# Shaping an antibody Fv against an endonuclease domain protein

The starting design is an antibody Fv modelled against an endonuclease domain-containing protein from Alphaproteobacteria.

Target sequence: MASFKTLKDTTPRDRARALRREDSEAEAQLWNALRARRLGGWRWRRQVPKGPFIVDFLCVEAGLVVELDGGQHAGQVAYDARRTAYLEGLGLRVIRFWNSAALTNRDGVCATILDACGGEHPSTGPG

Starting design: VH: EVQLVQSGAEVKKPGSSVKVSCKASGGTLSNAYVSWVRQAPGQGLEWMGGIVIGVNAINYAQKFQGRVTITADESTSTAYMELSSLRSEDTAVYYCARLPSPYSPDTGPSWGQGTLVTVSS VL: NFMLTQPHSVSESPGKTVTISCTRSSGSIRNYLVYWYQQRPGSAPTTVIYRNNKRPSGVPDRFSGSIDSSSNSASLTISGLKTEDEADYYCQSGPFEQDTNVFGGGTKLTVL

A model of the two together, with the target as the first chain:
């Protein structure tokens, strides 16, 4: 069990730093599963600039954006709405996971992502 | 119910520019994707570009890149499309269409009534 | 780059069912959102299906949208056909990477 003092007595700066670490770790864990076509042969990119936005993970062939959510602020809700409107306006699909899901149930997150892609990448082989 | 009201018909000479407006009534364009679509006489629909108002997130169809400018005024809930260097082939009805906010997804895209732009010498 | 191909025209009698196809030339149809629009002569388009299979408020449930991965197509199905359904119908979809959206060529529905 983590120290009660560590969570309760931290400064706002320390809490912000801890949240950024969790976001970075969750992104790294999911990226390790997605990169190099590891998940079903689909090509993923991370931290992709699209217009004024940077999306967490994008698979162009699947038309799919995956976003990891760590914490929400009031101003970020409006920003997220505009970001999703932009992506959906171009026909992309957006699915979201909590950082905790990527950290504690990565296999479940990856199964959901693969299902959203439609299963294994379609080979251009003989059949 | 959000209604999109567009500016009136225009007659233009080749080489000039036109700016069409699209104003939301009974709602807002905030957090919505607004597309611009045109239809030449007897032809199908052709996508020109779109914008998310408030953050100036803009897309242009490659065919119109360099001739089309899409802007918006969030305070008046109005989007604009300006097409420059007009040719007779640009004679068309120009429509705006609003995709709903992803956080209020119980309606489909709304369309403006259209703006006829006639380009003739 | 890709195309969305629709039949040029379809016809059917009142009360019957019609299906309008929208076939994607490259990339998988299931991977991008599909929209369907109705346009009566002299009028602005209206939306009858969004996000593949959702109906806007006010659109009758006899309008439905579907995706068929095996034929790489989307379909608009209109059951209980009425004379007011006579219109042009357009599908729309697009890839994000090319910052573009594509309309199908349109299908004229005639109700005889």
């Amino acid at each position: 069990m983590a120290s009660f003092k560590t969570l309760k007595d931290t400064t706002p700066r320390d809490r912000a730093r801890a949240l950024r670490r969790e976001d970075s770790e969750a992104e790294a864990q999911l990226w390790n599963a997605l990169r190099a076509r590891r998940l079903g042969g689909w090509r993923w990119r991370r931290q992709v600039p699209k217009g004024p936005f940077i999306v967490d993970f994008l698979c162009v062939e699947a038309g799919l954006v995956v976003e990891l959510d760590g914490g929400q602020h009031a101003g970020q809700v409006a920003y997220d709405a505009r970001r999703t409107a932009y992506l959906e306006g171009l026909g992309l699909r957006v699915i979201r996971f909590w950082n905790s899901a990527a950290l504690t149930n990565r296999d479940g997150v990856c199964a959901t992502i693969l299902d959203a892609c439609g299963g294994e990448h379609p080979s251009t082989g003989p059949g | 119910e959000v209604q999109l009201v567009q500016s009136g018909a225009e007659v233009k000479k080749p080489g000039s520019s036109v700016k069409v407006s699209c104003k939301a009534s009974g709602g807002t364009l905030s957090n919505a994707y607004v597309s611009w679509v045109r239809q030449a006489p007897g032809q199908g629909l052709e996508w020109m570009g779109g914008i998310v108002i408030g953050v100036n997130a803009i897309n242009y169809a490659q065919k119109f890149q360099g001739r089309v400018t899409i802007t918006a005024d969030e305070s008046t809930s109005t989007a604009y499309m300006e097409l420059s260097s007009l040719r007779s082939e640009d004679t068309a009805v120009y429509y705006c269409a609003r995709l709903p906010s992803p956080y209020s997804p119980d309606t489909g895209p709304s369309w403006g009534q259209g703006t006829l732009v006639t380009v003739s010498s | 780059n890709f195309m969305l191909t629709q039949p040029h025209s379809v016809s059917e009698s009142p009360g019957k069912t019609v299906t309008i196809s929208c076939t994607r030339s490259s990339g998988s149809i299931r991977n991008y959102l599909v929209y369907w629009y109705q346009q009566r002569p002299g009028s602005a388009p209206t939306t009858v299906i969004y996000r593949n299979n959702k109906r806007p408020s006010g659109v009758p449930d006899r309008f439905s949208g579907s995706i068929d991965s095996s034929s790489n197509s989307a379909s608009l199905t209109i059951s209980g056909l009425k004379t007011e359904d006579e219109a042009d119908y357009y599908c729309q979809s697009g890839p994000f990477e090319q910052d573009t959206n594509v309309f199908g060529g349109g299908t004229k529905l005639t109700v005889l």

Numbering is sequential along each chain. Binder residues are labelled VH or VL, and unlabelled residues belong to the target. All structures and outcomes here are computed, not measured.

The Fv straddles the target helix that carries Ala81, Arg82, Ala85 and Tyr86. VH covers these residues, while VL meets the helix end around Leu90 and a neighbouring patch at Val60 and Glu61. Salt bridges join VH Glu74 to Arg82, VL Arg51 to Glu88 and VL Glu97 to Lys50. Each round is made from, and compared with, the best design so far, called the template.

## Along the helix and around its end

Problem: What does VH Asn31→Thr + VH Val52→Ile do in round 1?

Solution: The pair is predicted to be severely damaging. In the template, VH Asn31 in CDR-H1 hydrogen bonds to Arg82, and VH Val52 in CDR-H2 rests against Arg82, Ala85 and Tyr86. Reshaping both may disturb a close fit, but the variant cannot be placed reliably, and neither mutation can be singled out.

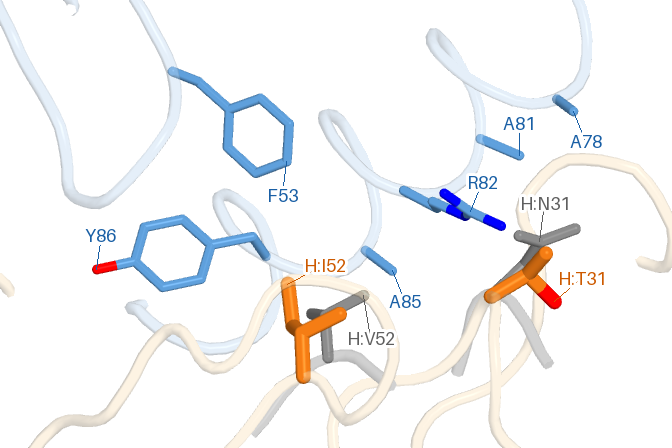
VH Asn31→Thr + VH Val52→Ile near Arg82, Ala85 and Tyr86, with old side chains gray, new ones orange and target residues blue. Here and below, any dashes link polar atoms that lie close in one sampled model; the text counts only contacts that most of the models share.

Problem: How does VH Asn31→Lys + VL Phe96→Trp fare in round 2?

Solution: It is predicted to be damaging. Lysine could bring a positive charge close to Arg82, while tryptophan enlarges the CDR-L3 ring that lies on Leu90. Without a dependable pose, repulsion and crowding remain guesses.

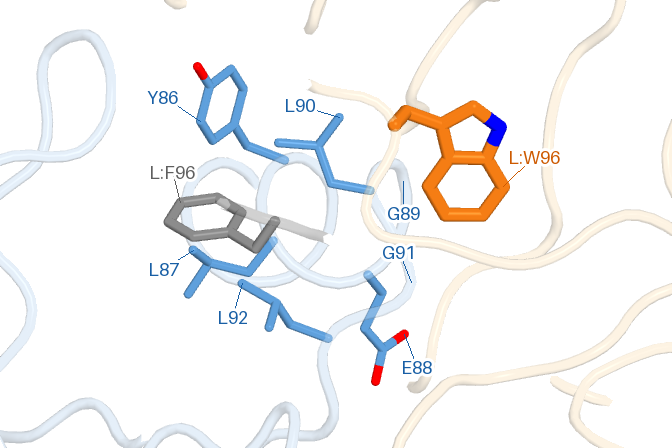
VL Phe96→Trp, overlaid on the template's pose near Leu87, Leu90 and Leu92.

Problem: What follows from VH Ala57→Leu + VL Asn31→Phe in round 3?

Solution: Heavy damage is predicted. VH Ala57 nestles among Pro52, Phe53 and Tyr86, and VL Asn31 in CDR-L1 hydrogen bonds to the Glu61 backbone. Both replacements add bulk, and a phenyl ring cannot make that bond. Either could matter, as no clear binding arrangement emerges.

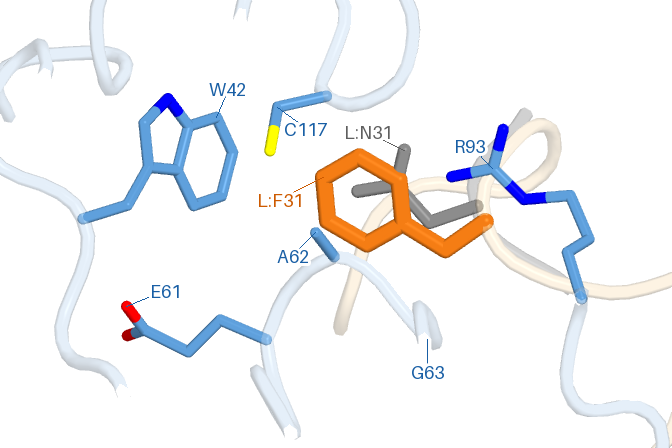
VL Asn31→Phe, overlaid on the template's pose beside Glu61, Ala62 and Arg93.

Problem: Round 4 tries VH Tyr33→Ala + VL Phe96→Trp, with what result?

Solution: This combination is predicted to be severely damaging and yields no trustworthy pose. Alanine removes the CDR-H1 ring that lies against Tyr86 and Gly89, plausibly leaving a gap. The tryptophan also appears in round 2, so it may share the blame.

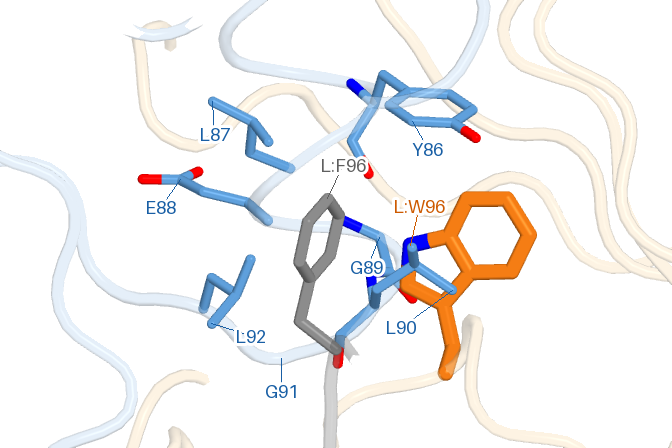
VL Phe96→Trp, superimposed on the template's pose near Tyr86, Gly89 and Leu90.

Problem: What is the effect of VL Gly94→Tyr in round 5?

Solution: The mutation is predicted to be damaging. This CDR-L3 glycine only grazes Leu90 and Gly91. The variant's placement is uncertain, but the loop may lack room for a ring or need glycine's flexibility.

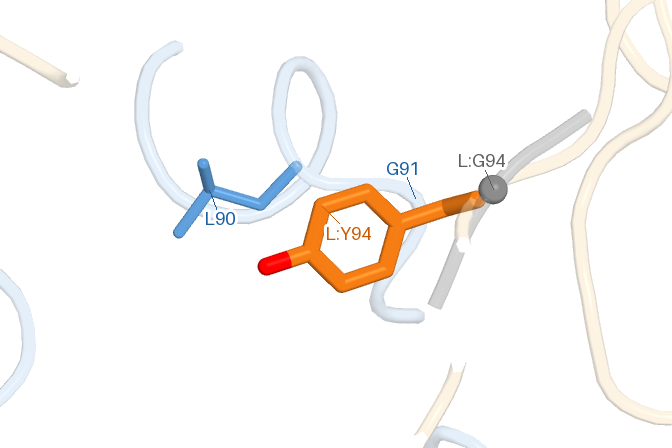
VL Gly94→Tyr beside Leu90 and Gly91.

## Around Arg82 and Gly91

Problem: Where does VH Val55→Glu + VL Leu33→Tyr lead in round 6?

Solution: The pair is predicted to be tolerated, with no net gain. VH Glu55 keeps valine's contacts with Phe53 and Arg82, reaches Tyr79 and forms a salt bridge to Arg82. VL Tyr33 retains the backbone hydrogen bond to Gly91 but loses its packing there, and VH Pro102 leaves Ala85. Gains and losses may cancel.

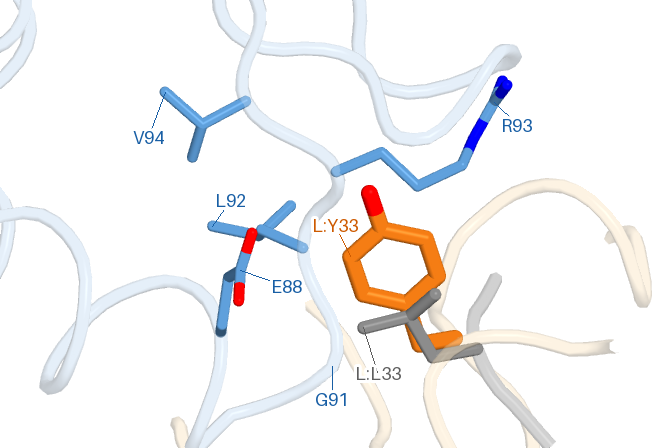
VL Leu33→Tyr among Glu88, Gly91 and Arg93.

Problem: What happens with VH Ile53→Pro in round 7?

Solution: The prediction is neutral. Both residues merely brush Arg82, so this CDR-H2 side chain probably contributes little. Elsewhere contacts reshuffle: VH Ser101 meets Ala81 and Ala85, VH Pro102 trades Ala85 for Glu88, and VH Asn31 stops leaning on Arg82.

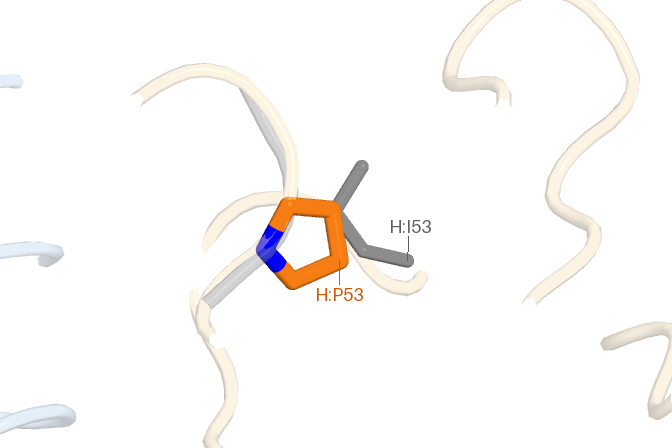
VH Ile53→Pro, with no target residue close enough to draw.

Problem: How does round 8, VH Tyr33→Pro + VH Leu99→Arg, turn out?

Solution: It is predicted to be strongly damaging, and the complex cannot be modelled with confidence. As in round 4, the ring against Tyr86 and Gly89 disappears. Proline also restricts the backbone, and arginine adds charge where VH Leu99 only skims Gly89, so the cause is not isolated.

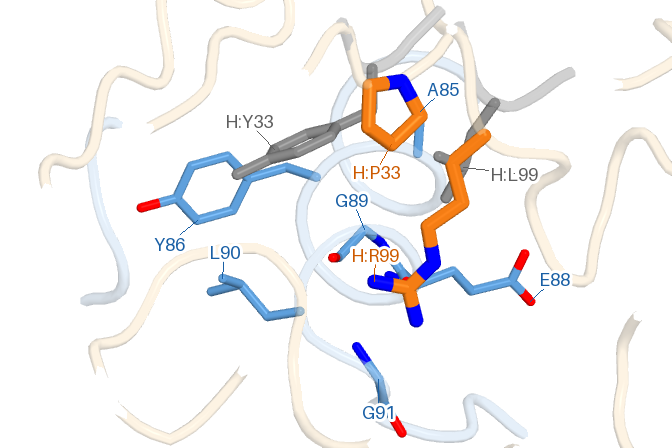
VH Tyr33→Pro + VH Leu99→Arg, overlaid on the template's pose near Ala85, Tyr86 and Gly89.

Problem: What does VL Leu33→Tyr do alone in round 9?

Solution: It is predicted to be tolerated. Like leucine, tyrosine lies against Glu88 and Arg93, although here both the packing and the backbone bond with Gly91 lapse. Comparison with round 6 suggests that VH Glu55 adds little despite its salt bridge. The starting design remains the template.

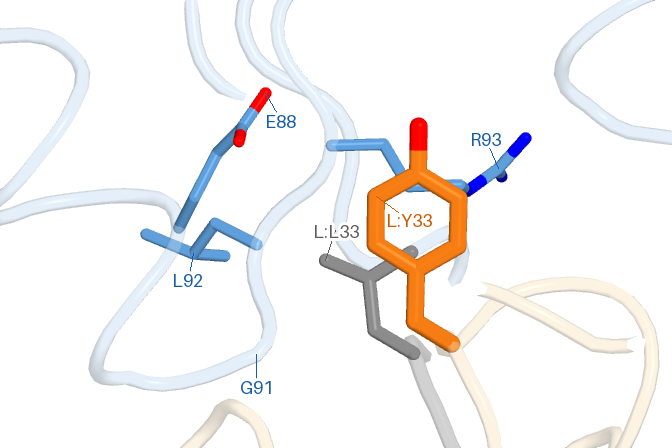
VL Leu33→Tyr beside Glu88, Gly91, Leu92 and Arg93.

## The helix flanks and the Glu61 patch

Problem: What comes of VH Pro102→Asp + VL Asn31→Ser in round 10?

Solution: The pair is predicted to be highly advantageous and becomes the template. In CDR-H3, aspartate gives up proline's contacts with Thr84 and Ala85 and finds no steady partner. VL Ser31 keeps the Glu61 backbone bond and the Ala62 contact but drops the bond to Arg93. These losses do not explain the gain, and neither mutation can take sole credit.

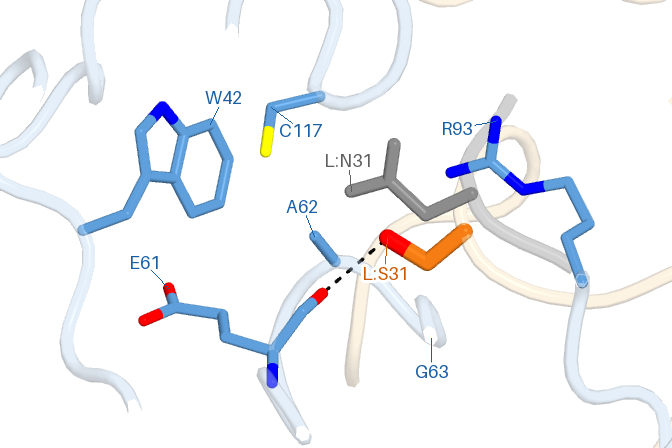
VL Asn31→Ser near Glu61, Ala62 and Arg93.

Problem: How does VH Ile53→Pro behave on this template in round 11?

Solution: Again it is predicted to be tolerated, and it is not kept. Isoleucine has no lasting target contact here, and proline scarcely reaches Arg82. Other shifts, including a backbone hydrogen bond from VH Asp102 to Glu88, bring no net benefit.

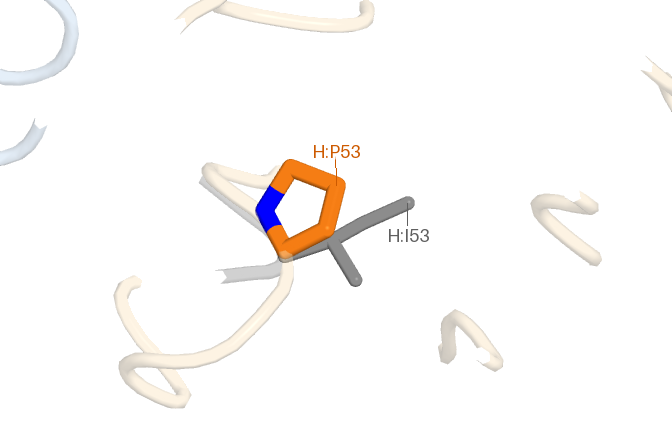
VH Ile53→Pro, with no target residue within drawing range.

Problem: What does VH Tyr103→Arg bring in round 12?

Solution: The swap is predicted to be damaging. The CDR-H3 tyrosine lies across Asp80, Ala81 and Thr84. Arginine loses those contacts and sits near Arg96, so lost packing and repulsion between positive charges are likely causes.

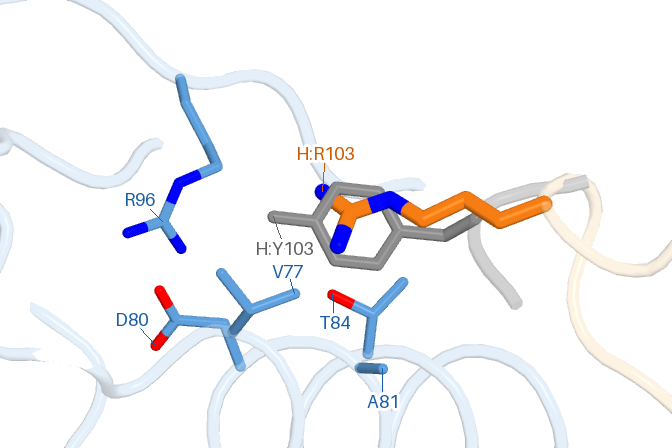
VH Tyr103→Arg near Asp80, Ala81, Thr84 and Arg96.

Problem: And VL Ser31→Trp in round 13?

Solution: A damaging effect is predicted. Tryptophan touches Glu61 and Ala62 but forfeits serine's hydrogen bond to the Glu61 backbone, suggesting that a small polar group suits this site. VH Asp102 also ends up near the similarly charged Glu88, which may add to the cost.

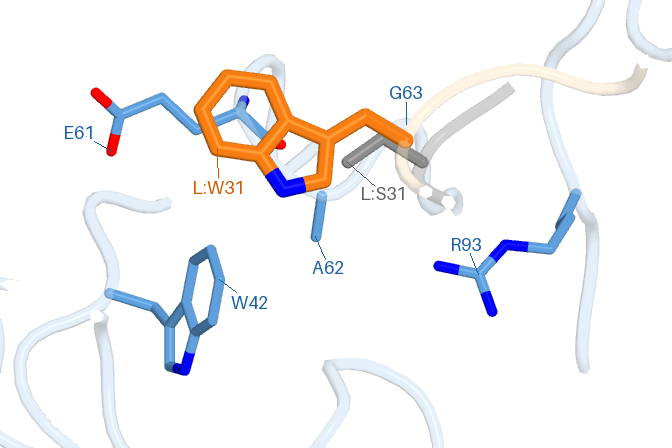
VL Ser31→Trp beside Trp42, Glu61 and Ala62.

## CDR-L3 and the interface rim

Problem: How does VL Pro95→Asp fare in round 14?

Solution: It is predicted to be highly advantageous and joins the template. Proline simply rests on Leu90, whereas VL Asp95 forms a backbone-to-backbone hydrogen bond with it. Replacing proline frees a backbone NH and loosens the loop, which may matter more than the charge. VL Arg30 also gains contacts with Trp42 and the Cys117 backbone, while some others lapse, including the bond from VL Tyr32 to Val60.

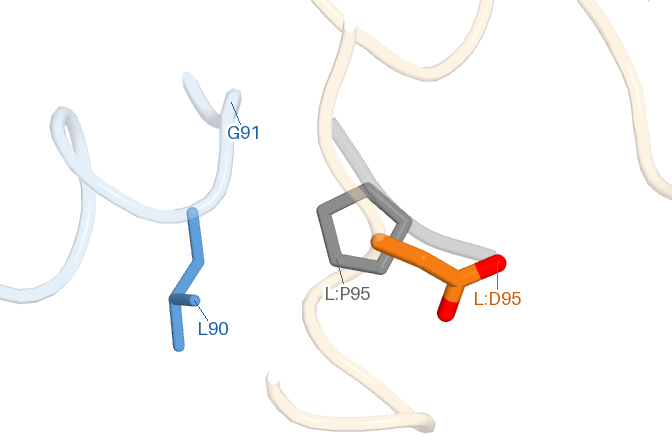
VL Pro95→Asp next to Leu90 and Gly91.

Problem: What is the result of VH Ile53→Leu + VL Arg30→Tyr in round 15?

Solution: The pair is predicted to be tolerated, leaving the template unchanged. VH Leu53 stays at the fringe of Arg82. VL Tyr30 exchanges Trp42 for Ala62 and Cys117, and hydrogen bonds to the backbone of Gly118 as well as Cys117, apparently an even trade.

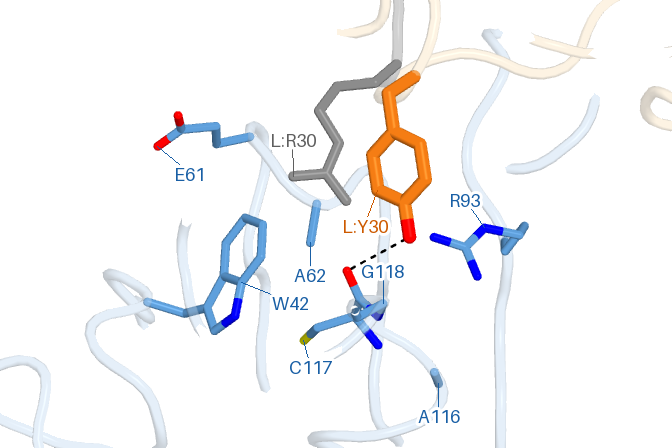
VL Arg30→Tyr among Trp42, Ala62, Cys117 and Gly118.

Problem: What about VH Ile58→Leu + VL Glu97→Tyr in round 16?

Solution: The predicted effect is neutral, and neither mutation is kept. VH Leu58, like isoleucine, hardly meets Tyr86, and VL Tyr97 preserves glutamate's contact with Val60. Some packing is lost elsewhere, including VL Phe96 on Leu90, at no evident cost.

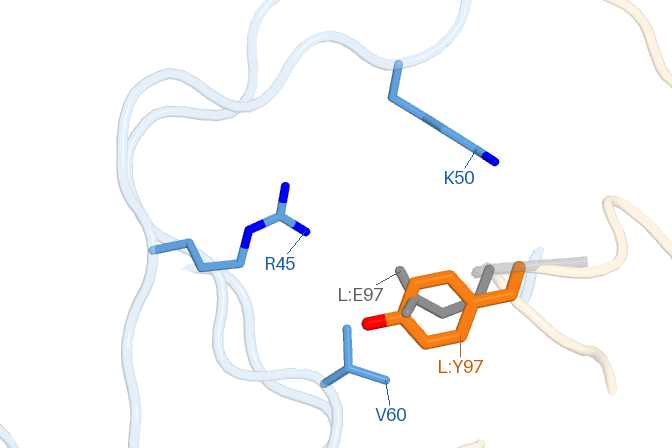
VL Glu97→Tyr near Arg45, Lys50 and Val60.

Problem: Where does VH Ile53→Gln + VL Gly94→Thr lead in round 17?

Solution: Together they are predicted to be damaging. Both positions gain hydrogen bonds, VH Gln53 through its backbone to Arg82 and VL Thr94 to the Leu90 backbone. However, VL Tyr32 loses Gly91 and Leu92, and VH Tyr33 loses Ala85. Round 5 casts suspicion on replacing the glycine, though this pair does not isolate it.

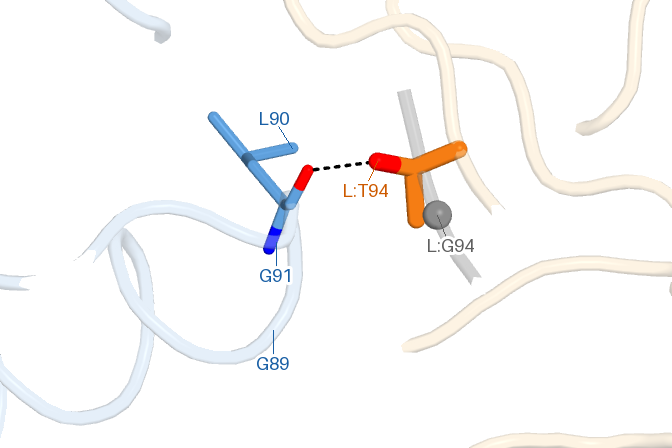
VL Gly94→Thr beside Gly89, Leu90 and Gly91.

## The whole interface

The best design is the round 14 template, carrying VH Pro102→Asp + VL Asn31→Ser + VL Pro95→Asp. This set is predicted to be highly advantageous over the start, and its interface is modelled with confidence.

Final design: VH: EVQLVQSGAEVKKPGSSVKVSCKASGGTLSNAYVSWVRQAPGQGLEWMGGIVIGVNAINYAQKFQGRVTITADESTSTAYMELSSLRSEDTAVYYCARLPSDYSPDTGPSWGQGTLVTVSS VL: NFMLTQPHSVSESPGKTVTISCTRSSGSIRSYLVYWYQQRPGSAPTTVIYRNNKRPSGVPDRFSGSIDSSSNSASLTISGLKTEDEADYYCQSGDFEQDTNVFGGGTKLTVL

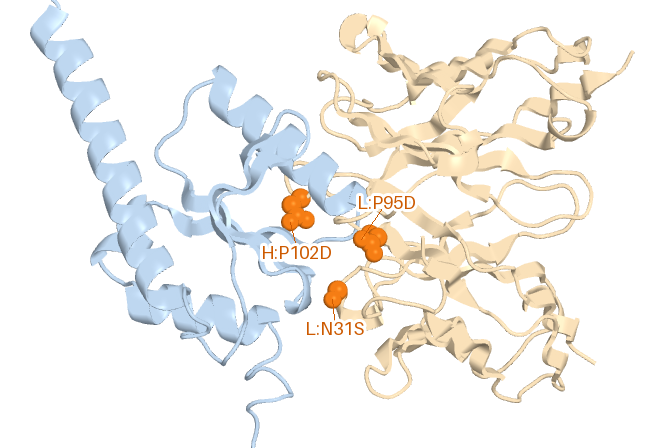
The final complex, with the target pale blue, the binder pale orange and side chains that differ from the start as orange spheres.

The predictions favor aromatic and compact nonpolar side chains along the target helix: VH Tyr33, VH Val52 and VH Ala57 around Tyr86, and VH Tyr103 over Asp80 and Ala81. In the final model, VL Phe96 sits among Leu58, Leu87, Leu90 and Leu92. Complementary charges surround this core, with VH Glu74 at Arg82, VL Arg51 at Glu88 and VL Asp99 at Lys50.

They also favor hydrogen bonds to exposed target backbone, from the main chain of VL Asp95 at Leu90 and from the small, polar VL Ser31, introduced together with VH Asp102, at Val60 and Glu61. VH positions 53, 55 and 58 and VL positions 30, 33 and 97 allow some variation.

The predictions argue against bulky rings at VL position 31, arginine at VH position 103 and replacing VL Gly94. Paired mutations also caution against removing VH Tyr33 or enlarging VH Val52, VH Ala57 or VL Phe96.